# Mutating a minibinder against an NlpC/P60 family protein

The target was an NlpC/P60 family protein from the Terrabacteria group, possibly a single domain of it. The binder was a helical minibinder of 77 residues.

Target sequence: MQYLGVPYVWGGSSPRGFDCSGLVSYVFAQIGVSLPHSSYSQFGMGTPVSISQLQAGDLVFFTGASHVGIYIGGGQFIHAPHTGDVVKISSLSGYYSSNFAGGRRI

Starting binder: MSEEIKELMKEFEEIAKKVEKSSDKETLRELLKLLLQLIVYAVRNGKDEGSKEEVKDIYEFVMKFLDRIREKLEEEQ

The site on the target was largely hydrophobic, spanning a loop (V6, P7, V9, W10), a helix (F28, Q30, I31) and strands (G57, I70, I72, Q76, I89). The binder met it with helices 2 and 3. All structures and binding effects here were computed, and none was measured.

Each step mutated the current lead, initially the starting binder, and was compared with it.

## Step 1: K56→E

Binder K56, in helix 3, lay against target V6. Reversing its charge left predicted affinity about the same, and the lead was unchanged. Glutamate still touched V6, suggesting that this contact relied on the carbon stem both side chains share.

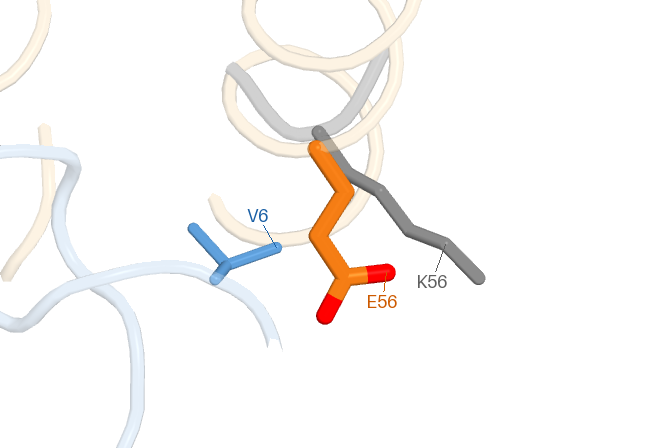
K56→E beside target V6, with the old side chain gray, the new one orange and target residues blue, as in all close-ups. Here and below, any dashes link polar atoms that lie close in one sampled model; the text follows the consensus of the predictions, so the two can differ.

## Step 2: V40→L

Binder V40, in helix 2, rested against target I72 and I89. Leucine was predicted to weaken binding greatly and was dropped. The variant could not be placed reliably on the target. The space beside these strands may fit valine too closely to admit a longer side chain.

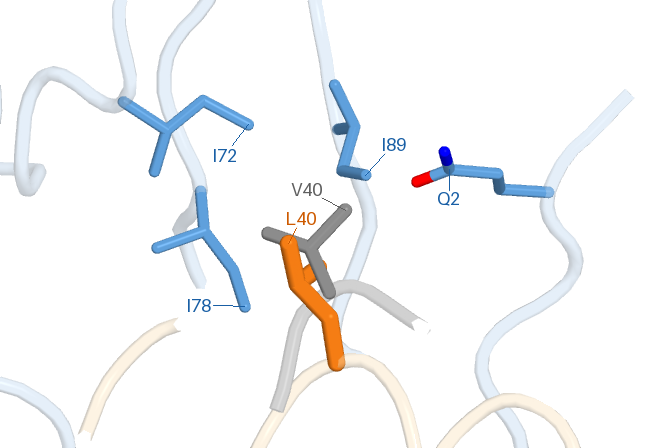
V40→L near target I72, I78 and I89.

## Step 3: L31→P/L32→P/L38→R

In helix 2, binder L31 touched target I31, binder L32 met target F28, I31 and G57, and binder L38 leaned on target W10. The predicted effect was strongly negative, and the set was discarded. No dependable binding arrangement emerged. Consecutive prolines probably disrupted the helix, and arginine put charge at a hydrophobic contact, but their effects could not be separated.

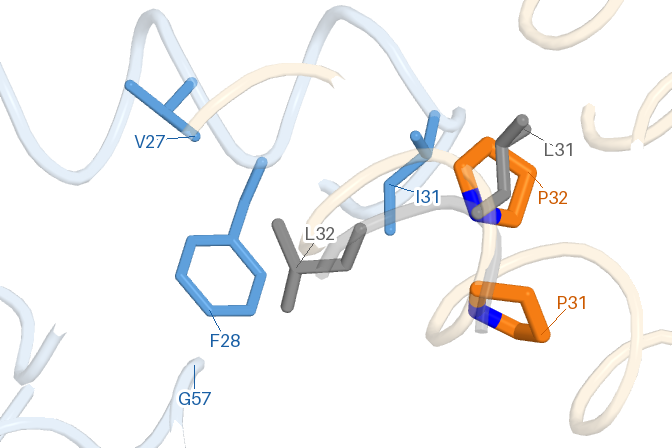
L31→P and L32→P, laid onto the earlier pose, near target F28, I31 and G57.

## Step 4: Y59→F

Binder Y59, in helix 3, covered target V6, P7 and W10. Removing its hydroxyl gave much lower predicted affinity, so tyrosine stayed.

Phenylalanine kept V6 and W10 but lost P7, while binder L38 and V62 came away from W10. Binder R29 gained a salt bridge to target D58 but also approached the like charge of target R105. The hydroxyl may have helped seat the ring, although no hydrogen bond from it was identified.

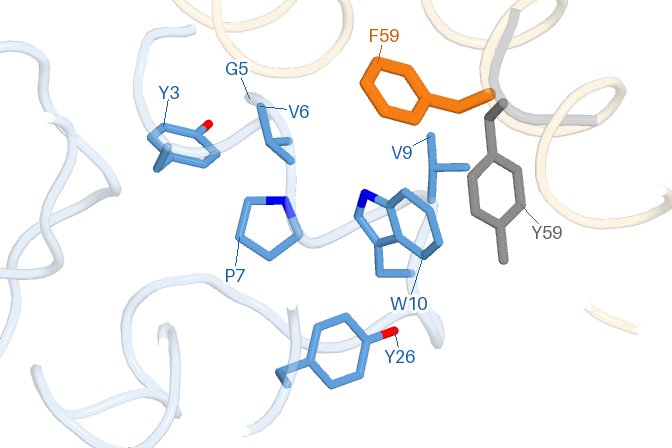
Y59→F near target V6, P7 and W10.

## Step 5: D24→S/I39→M/V55→I

Binder D24, in a loop, had no consistent target contact. Binder I39 in helix 2 met target V9 and W10, and binder V55 in helix 3 only grazed W10. The combination was computed to be favorable and became the current lead.

M39 kept the old contacts and also reached target V27, I55 settled against W10, and S24 stayed clear. Fuller hydrophobic packing was a plausible reason, though this step could not credit any single mutation.

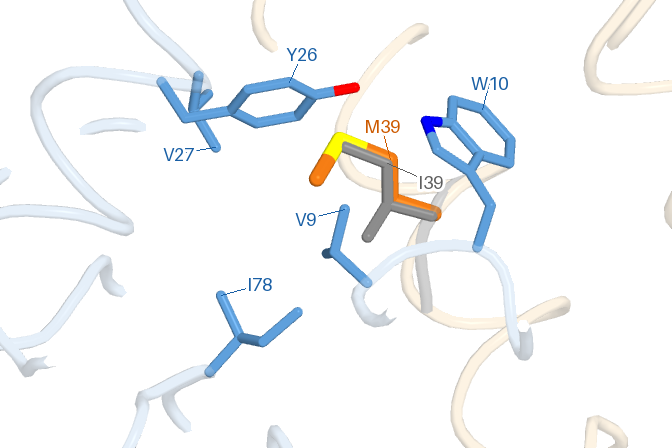
I39→M near target V9, W10 and V27.

## Step 6: L66→Y

Binder L66, in helix 3, lay along target Q30. Tyrosine was expected to hurt binding and was not kept.

It still touched Q30, but binder R70 lost its hydrogen bonds to that residue. Binder I58 gained contact with target W10, and binder L73 with target G32. The larger ring may have changed how helix 3 sat, though these mixed changes gave no clear cause.

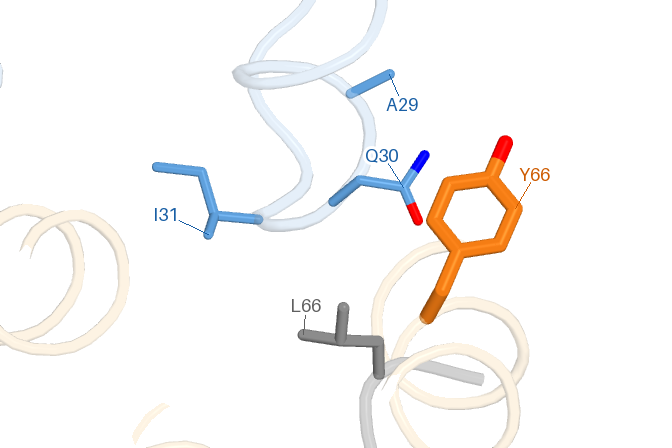
L66→Y near target A29, Q30 and I31.

## Step 7: M39→N/R44→L/L66→Q

Binder M39 touched target V9, W10 and V27. Binder R44, in helix 2, hydrogen-bonded to target Q76 and lay against target I89, while binder L66 met target Q30. Predicted affinity fell sharply, and the lead stood.

The model found no convincing placement for this variant. A polar amide among hydrophobic residues and the removal of arginine's hydrogen-bonding group were both plausible costs, but neither was isolated.

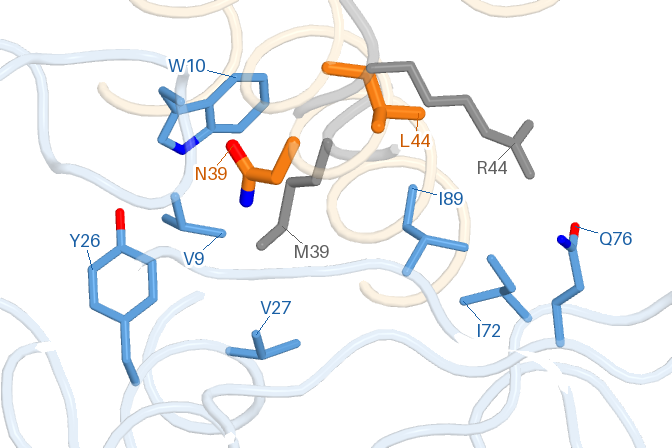
R44→L and M39→N, laid onto the earlier pose, near target V9, W10, V27, Q76 and I89.

## Step 8: L28→K

Binder L28, in helix 2, only brushed target I31. Lysine was predicted to strengthen binding and joined the current lead.

It lightly touched target I31, G32 and V33. Binder L73 came to rest on I31, and binder R70 lost its hydrogen bonds to target Q30, which thus appeared dispensable. Lysine may suit this rim because its stem can lie along the surface while its charge stays in water.

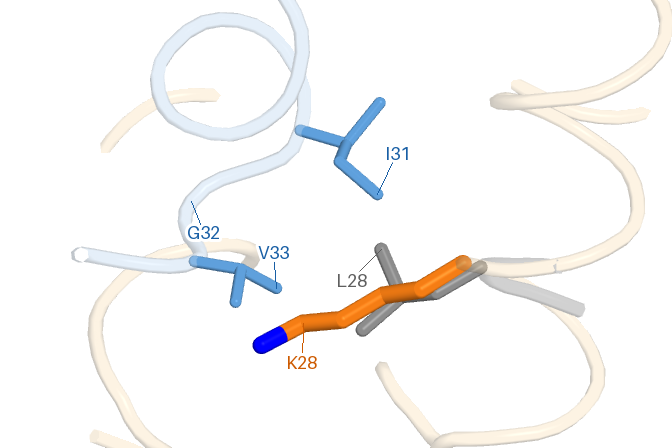
L28→K near target I31, G32 and V33.

## Step 9: S23→A/M39→I/I69→V

Binder S23 in a loop and I69 in helix 3 made no lasting target contact, whereas binder M39 reached target V9, W10 and V27. The set was computed to be unfavorable and was set aside.

Isoleucine retained only W10, and the other new residues stayed off the target. Shorter reach at position 39 was the likeliest explanation, although changes within the binder could have contributed.

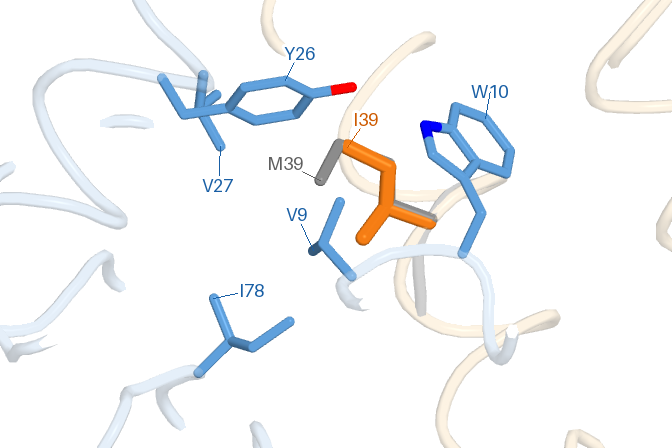
M39→I near target V9, W10 and V27.

## Step 10: R44→N

Binder R44 hydrogen-bonded to target Q76 and leaned on target I89. With asparagine, predicted affinity was lower, so arginine remained. The hydrogen bond disappeared and only a faint I89 contact survived. Asparagine was probably too short to do both jobs.

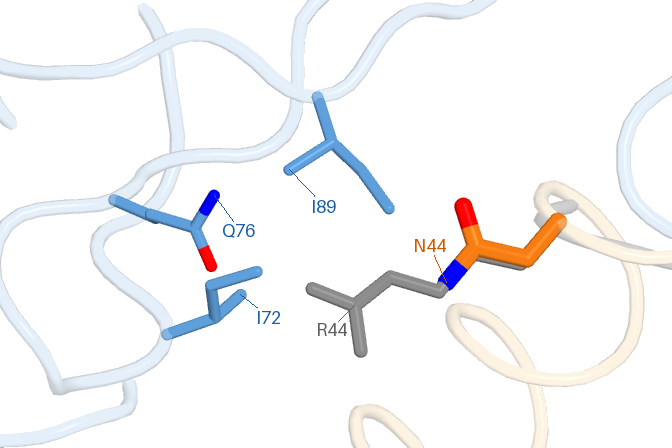
R44→N near target I72, Q76 and I89.

## Step 11: I58→A/Y59→H/L66→A

In helix 3, binder I58 skimmed target W10, binder Y59 covered target V6, P7 and W10, and binder L66 met target Q30. These mutations were expected to hurt badly and were rejected.

None of the new residues held a target contact, and the binder repositioned. Its M9 now met target V6 and W10, and its M39 met target I78, while its V62 and L73 lost their partners. Trimming so much of one helix face probably removed its support.

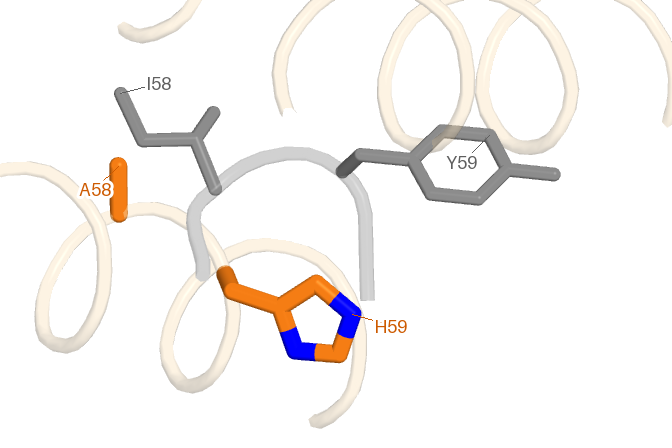
Y59→H and I58→A, with the old binder laid onto the new pose and no target residue close enough to draw.

## Step 12: L73→I

Binder L73, in helix 3, rested on target I31. The predicted effect of isoleucine was negative, and leucine was retained. The contact moved to target G32, which has no side chain and presumably offered less hydrophobic surface.

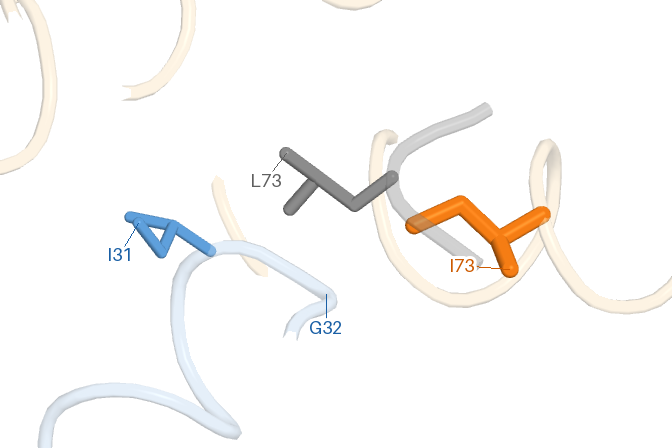
L73→I near target I31 and G32.

## Step 13: M39→A

Binder M39 spanned target V9, W10 and V27. Alanine was predicted to weaken binding severely and went no further.

It touched only W10, and the binder shifted. Binder L35 left target Q30, binder L38 left W10, and binder A42 exchanged W10 for V9. This single mutation suggested that a long hydrophobic side chain here anchored helix 2.

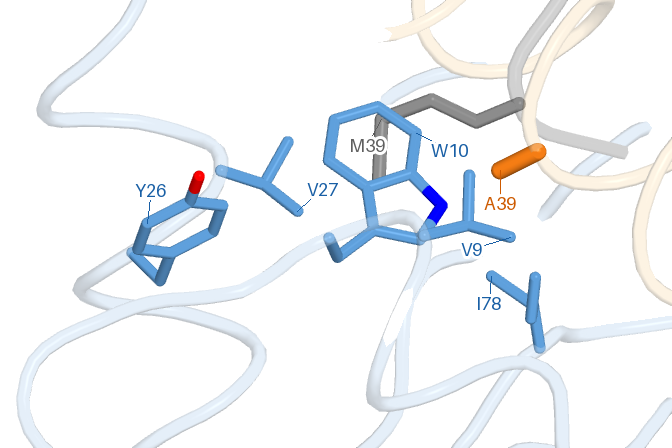
M39→A near target V9, W10 and V27.

## Step 14: L36→T

Binder L36, in helix 2, sat against target I70. Threonine gave far lower predicted affinity and was not adopted. It hardly reached I70, probably leaving a gap and placing a hydroxyl in nonpolar surroundings.

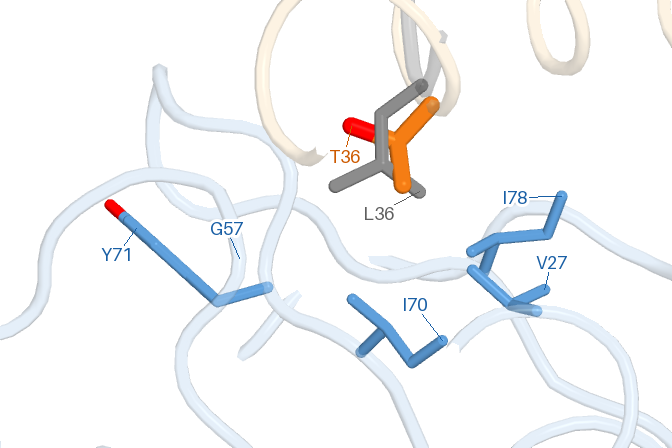
L36→T near target V27, I70 and I78.

## Step 15: K28→R

Binder K28 lightly touched target I31, G32 and V33. Arginine was computed to be unfavorable, leaving lysine in place. It kept the same charge and the same glancing contacts, so the contacts did not explain the difference.

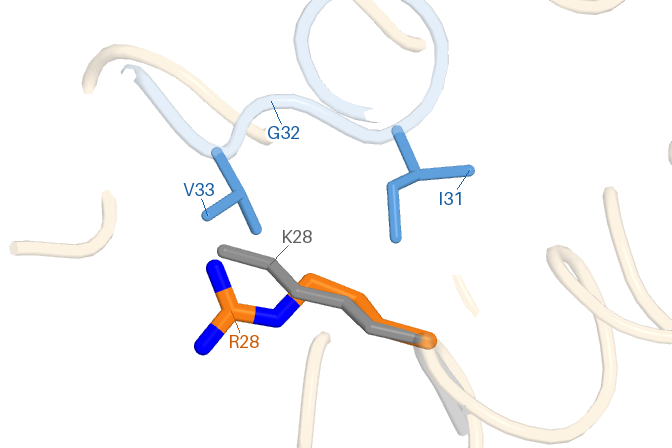
K28→R near target I31, G32 and V33.

## Step 16: L32→R

Binder L32 nestled against target F28, I31 and G57. Arginine had a large negative predicted effect and was discarded. It kept F28 and I31 but lost G57 as the binder moved. This hydrophobic patch probably could not accommodate a long, charged side chain.

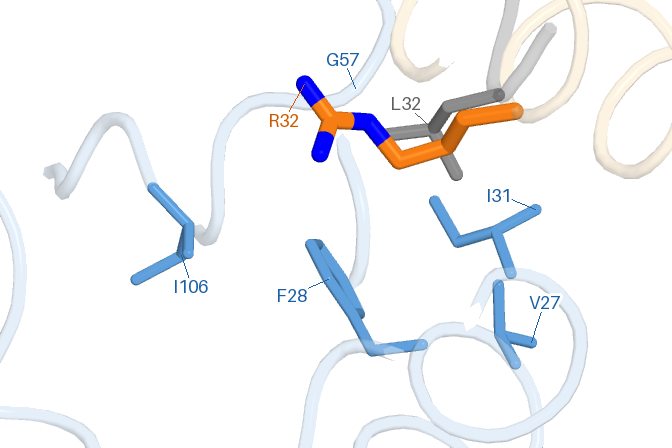
L32→R near target F28, I31 and G57.

## Step 17: V43→A

In the current lead, binder V43 in helix 2 touched target V87 and I89. Alanine was expected to hurt binding greatly, so valine stayed. Only slight contact with I89 remained, and binder M39 lost target V9. Valine's branches may have both filled this spot and steadied neighboring contacts.

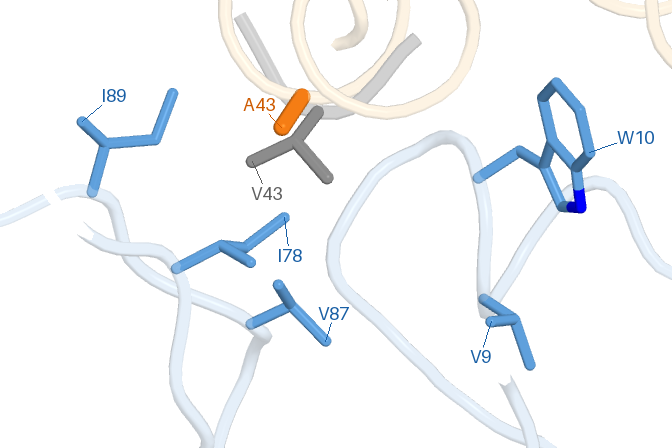
V43→A near target V9, V87 and I89.

## Step 18: K28→A/G46→A/Q77→F

Binder K28 skimmed target I31, G32 and V33. In the binder's loops, G46 grazed target G11 and Q77 had no regular partner. Predicted affinity was much lower, and the lead was kept.

A28 brushed only I31, A46 pressed against G11, and F77 stayed off the target. Losing lysine's reach or glycine's flexibility could have mattered, but the cause remained unresolved.

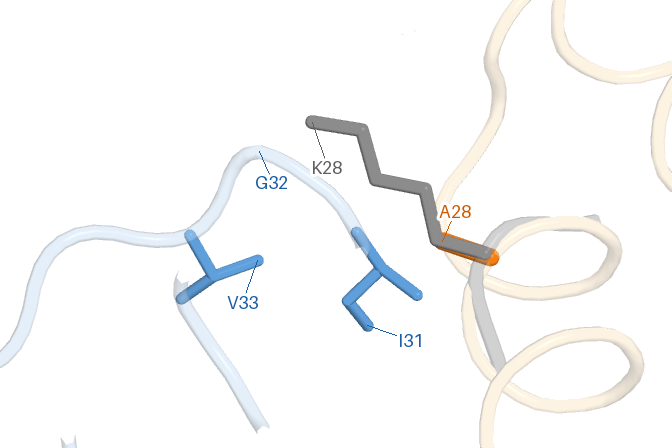
K28→A near target I31, G32 and V33.

## Step 19: L38→Y

Binder L38 lay against target W10. Tyrosine was computed to be highly unfavorable and was not carried forward.

It met target V6 instead. Binder V62 lost W10, and binder M39 traded target V9 for target I78. The ring was probably too bulky for the cluster around the tryptophan.

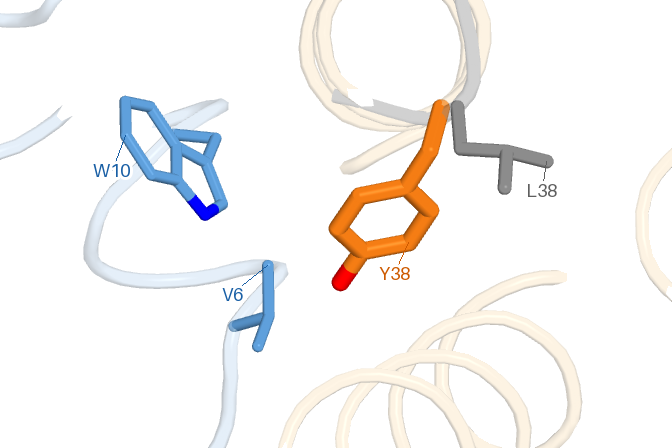
L38→Y near target V6 and W10.

## The final design

The best design overall came from step 8 and carried D24→S/L28→K/I39→M/V55→I. Its predicted affinity was much higher than the starting binder's, and its interface was modelled with confidence.

Final binder: MSEEIKELMKEFEEIAKKVEKSSSKETKRELLKLLLQLMVYAVRNGKDEGSKEEIKDIYEFVMKFLDRIREKLEEEQ

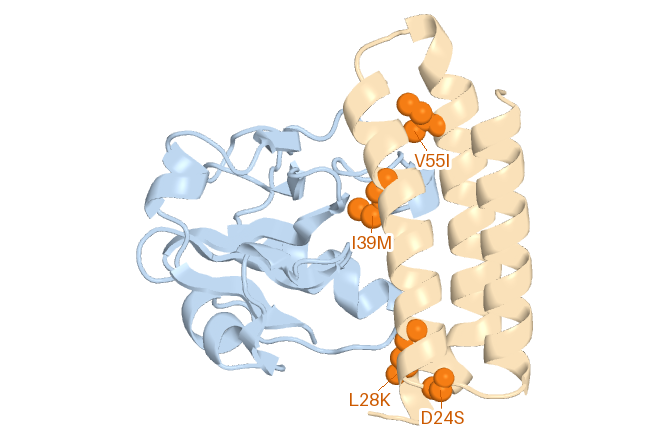
The final complex, with the target pale blue, the binder pale orange and side chains that differ from the start as orange spheres.

## What this target wants from a binder

The predictions favored a closely fitted hydrophobic face on helix 2. Binder L32 and L36 covered the target's F28, I31 and I70, and the compact V40 and V43 fitted its I72, V87 and I89. A long, flexible methionine at binder position 39 reached target V9, W10 and V27. Binder L35, L38, A42, Y59 and V62 also surrounded W10, with tyrosine preferred to phenylalanine at 59.

At the margins, the predictions favored binder R44 for its reach to target Q76, lysine at 28, and leucines at 66 and 73 against target Q30 and I31. Binder position 56 tolerated either charge.

The changes to avoid, by these predictions, were shrinking binder positions 36, 39, 43 or 44, enlarging 38, 40 or 66, placing charge at 32, and probably putting proline in helix 2. Even conservative swaps were costly in the models, so shape appeared to matter alongside hydrophobicity.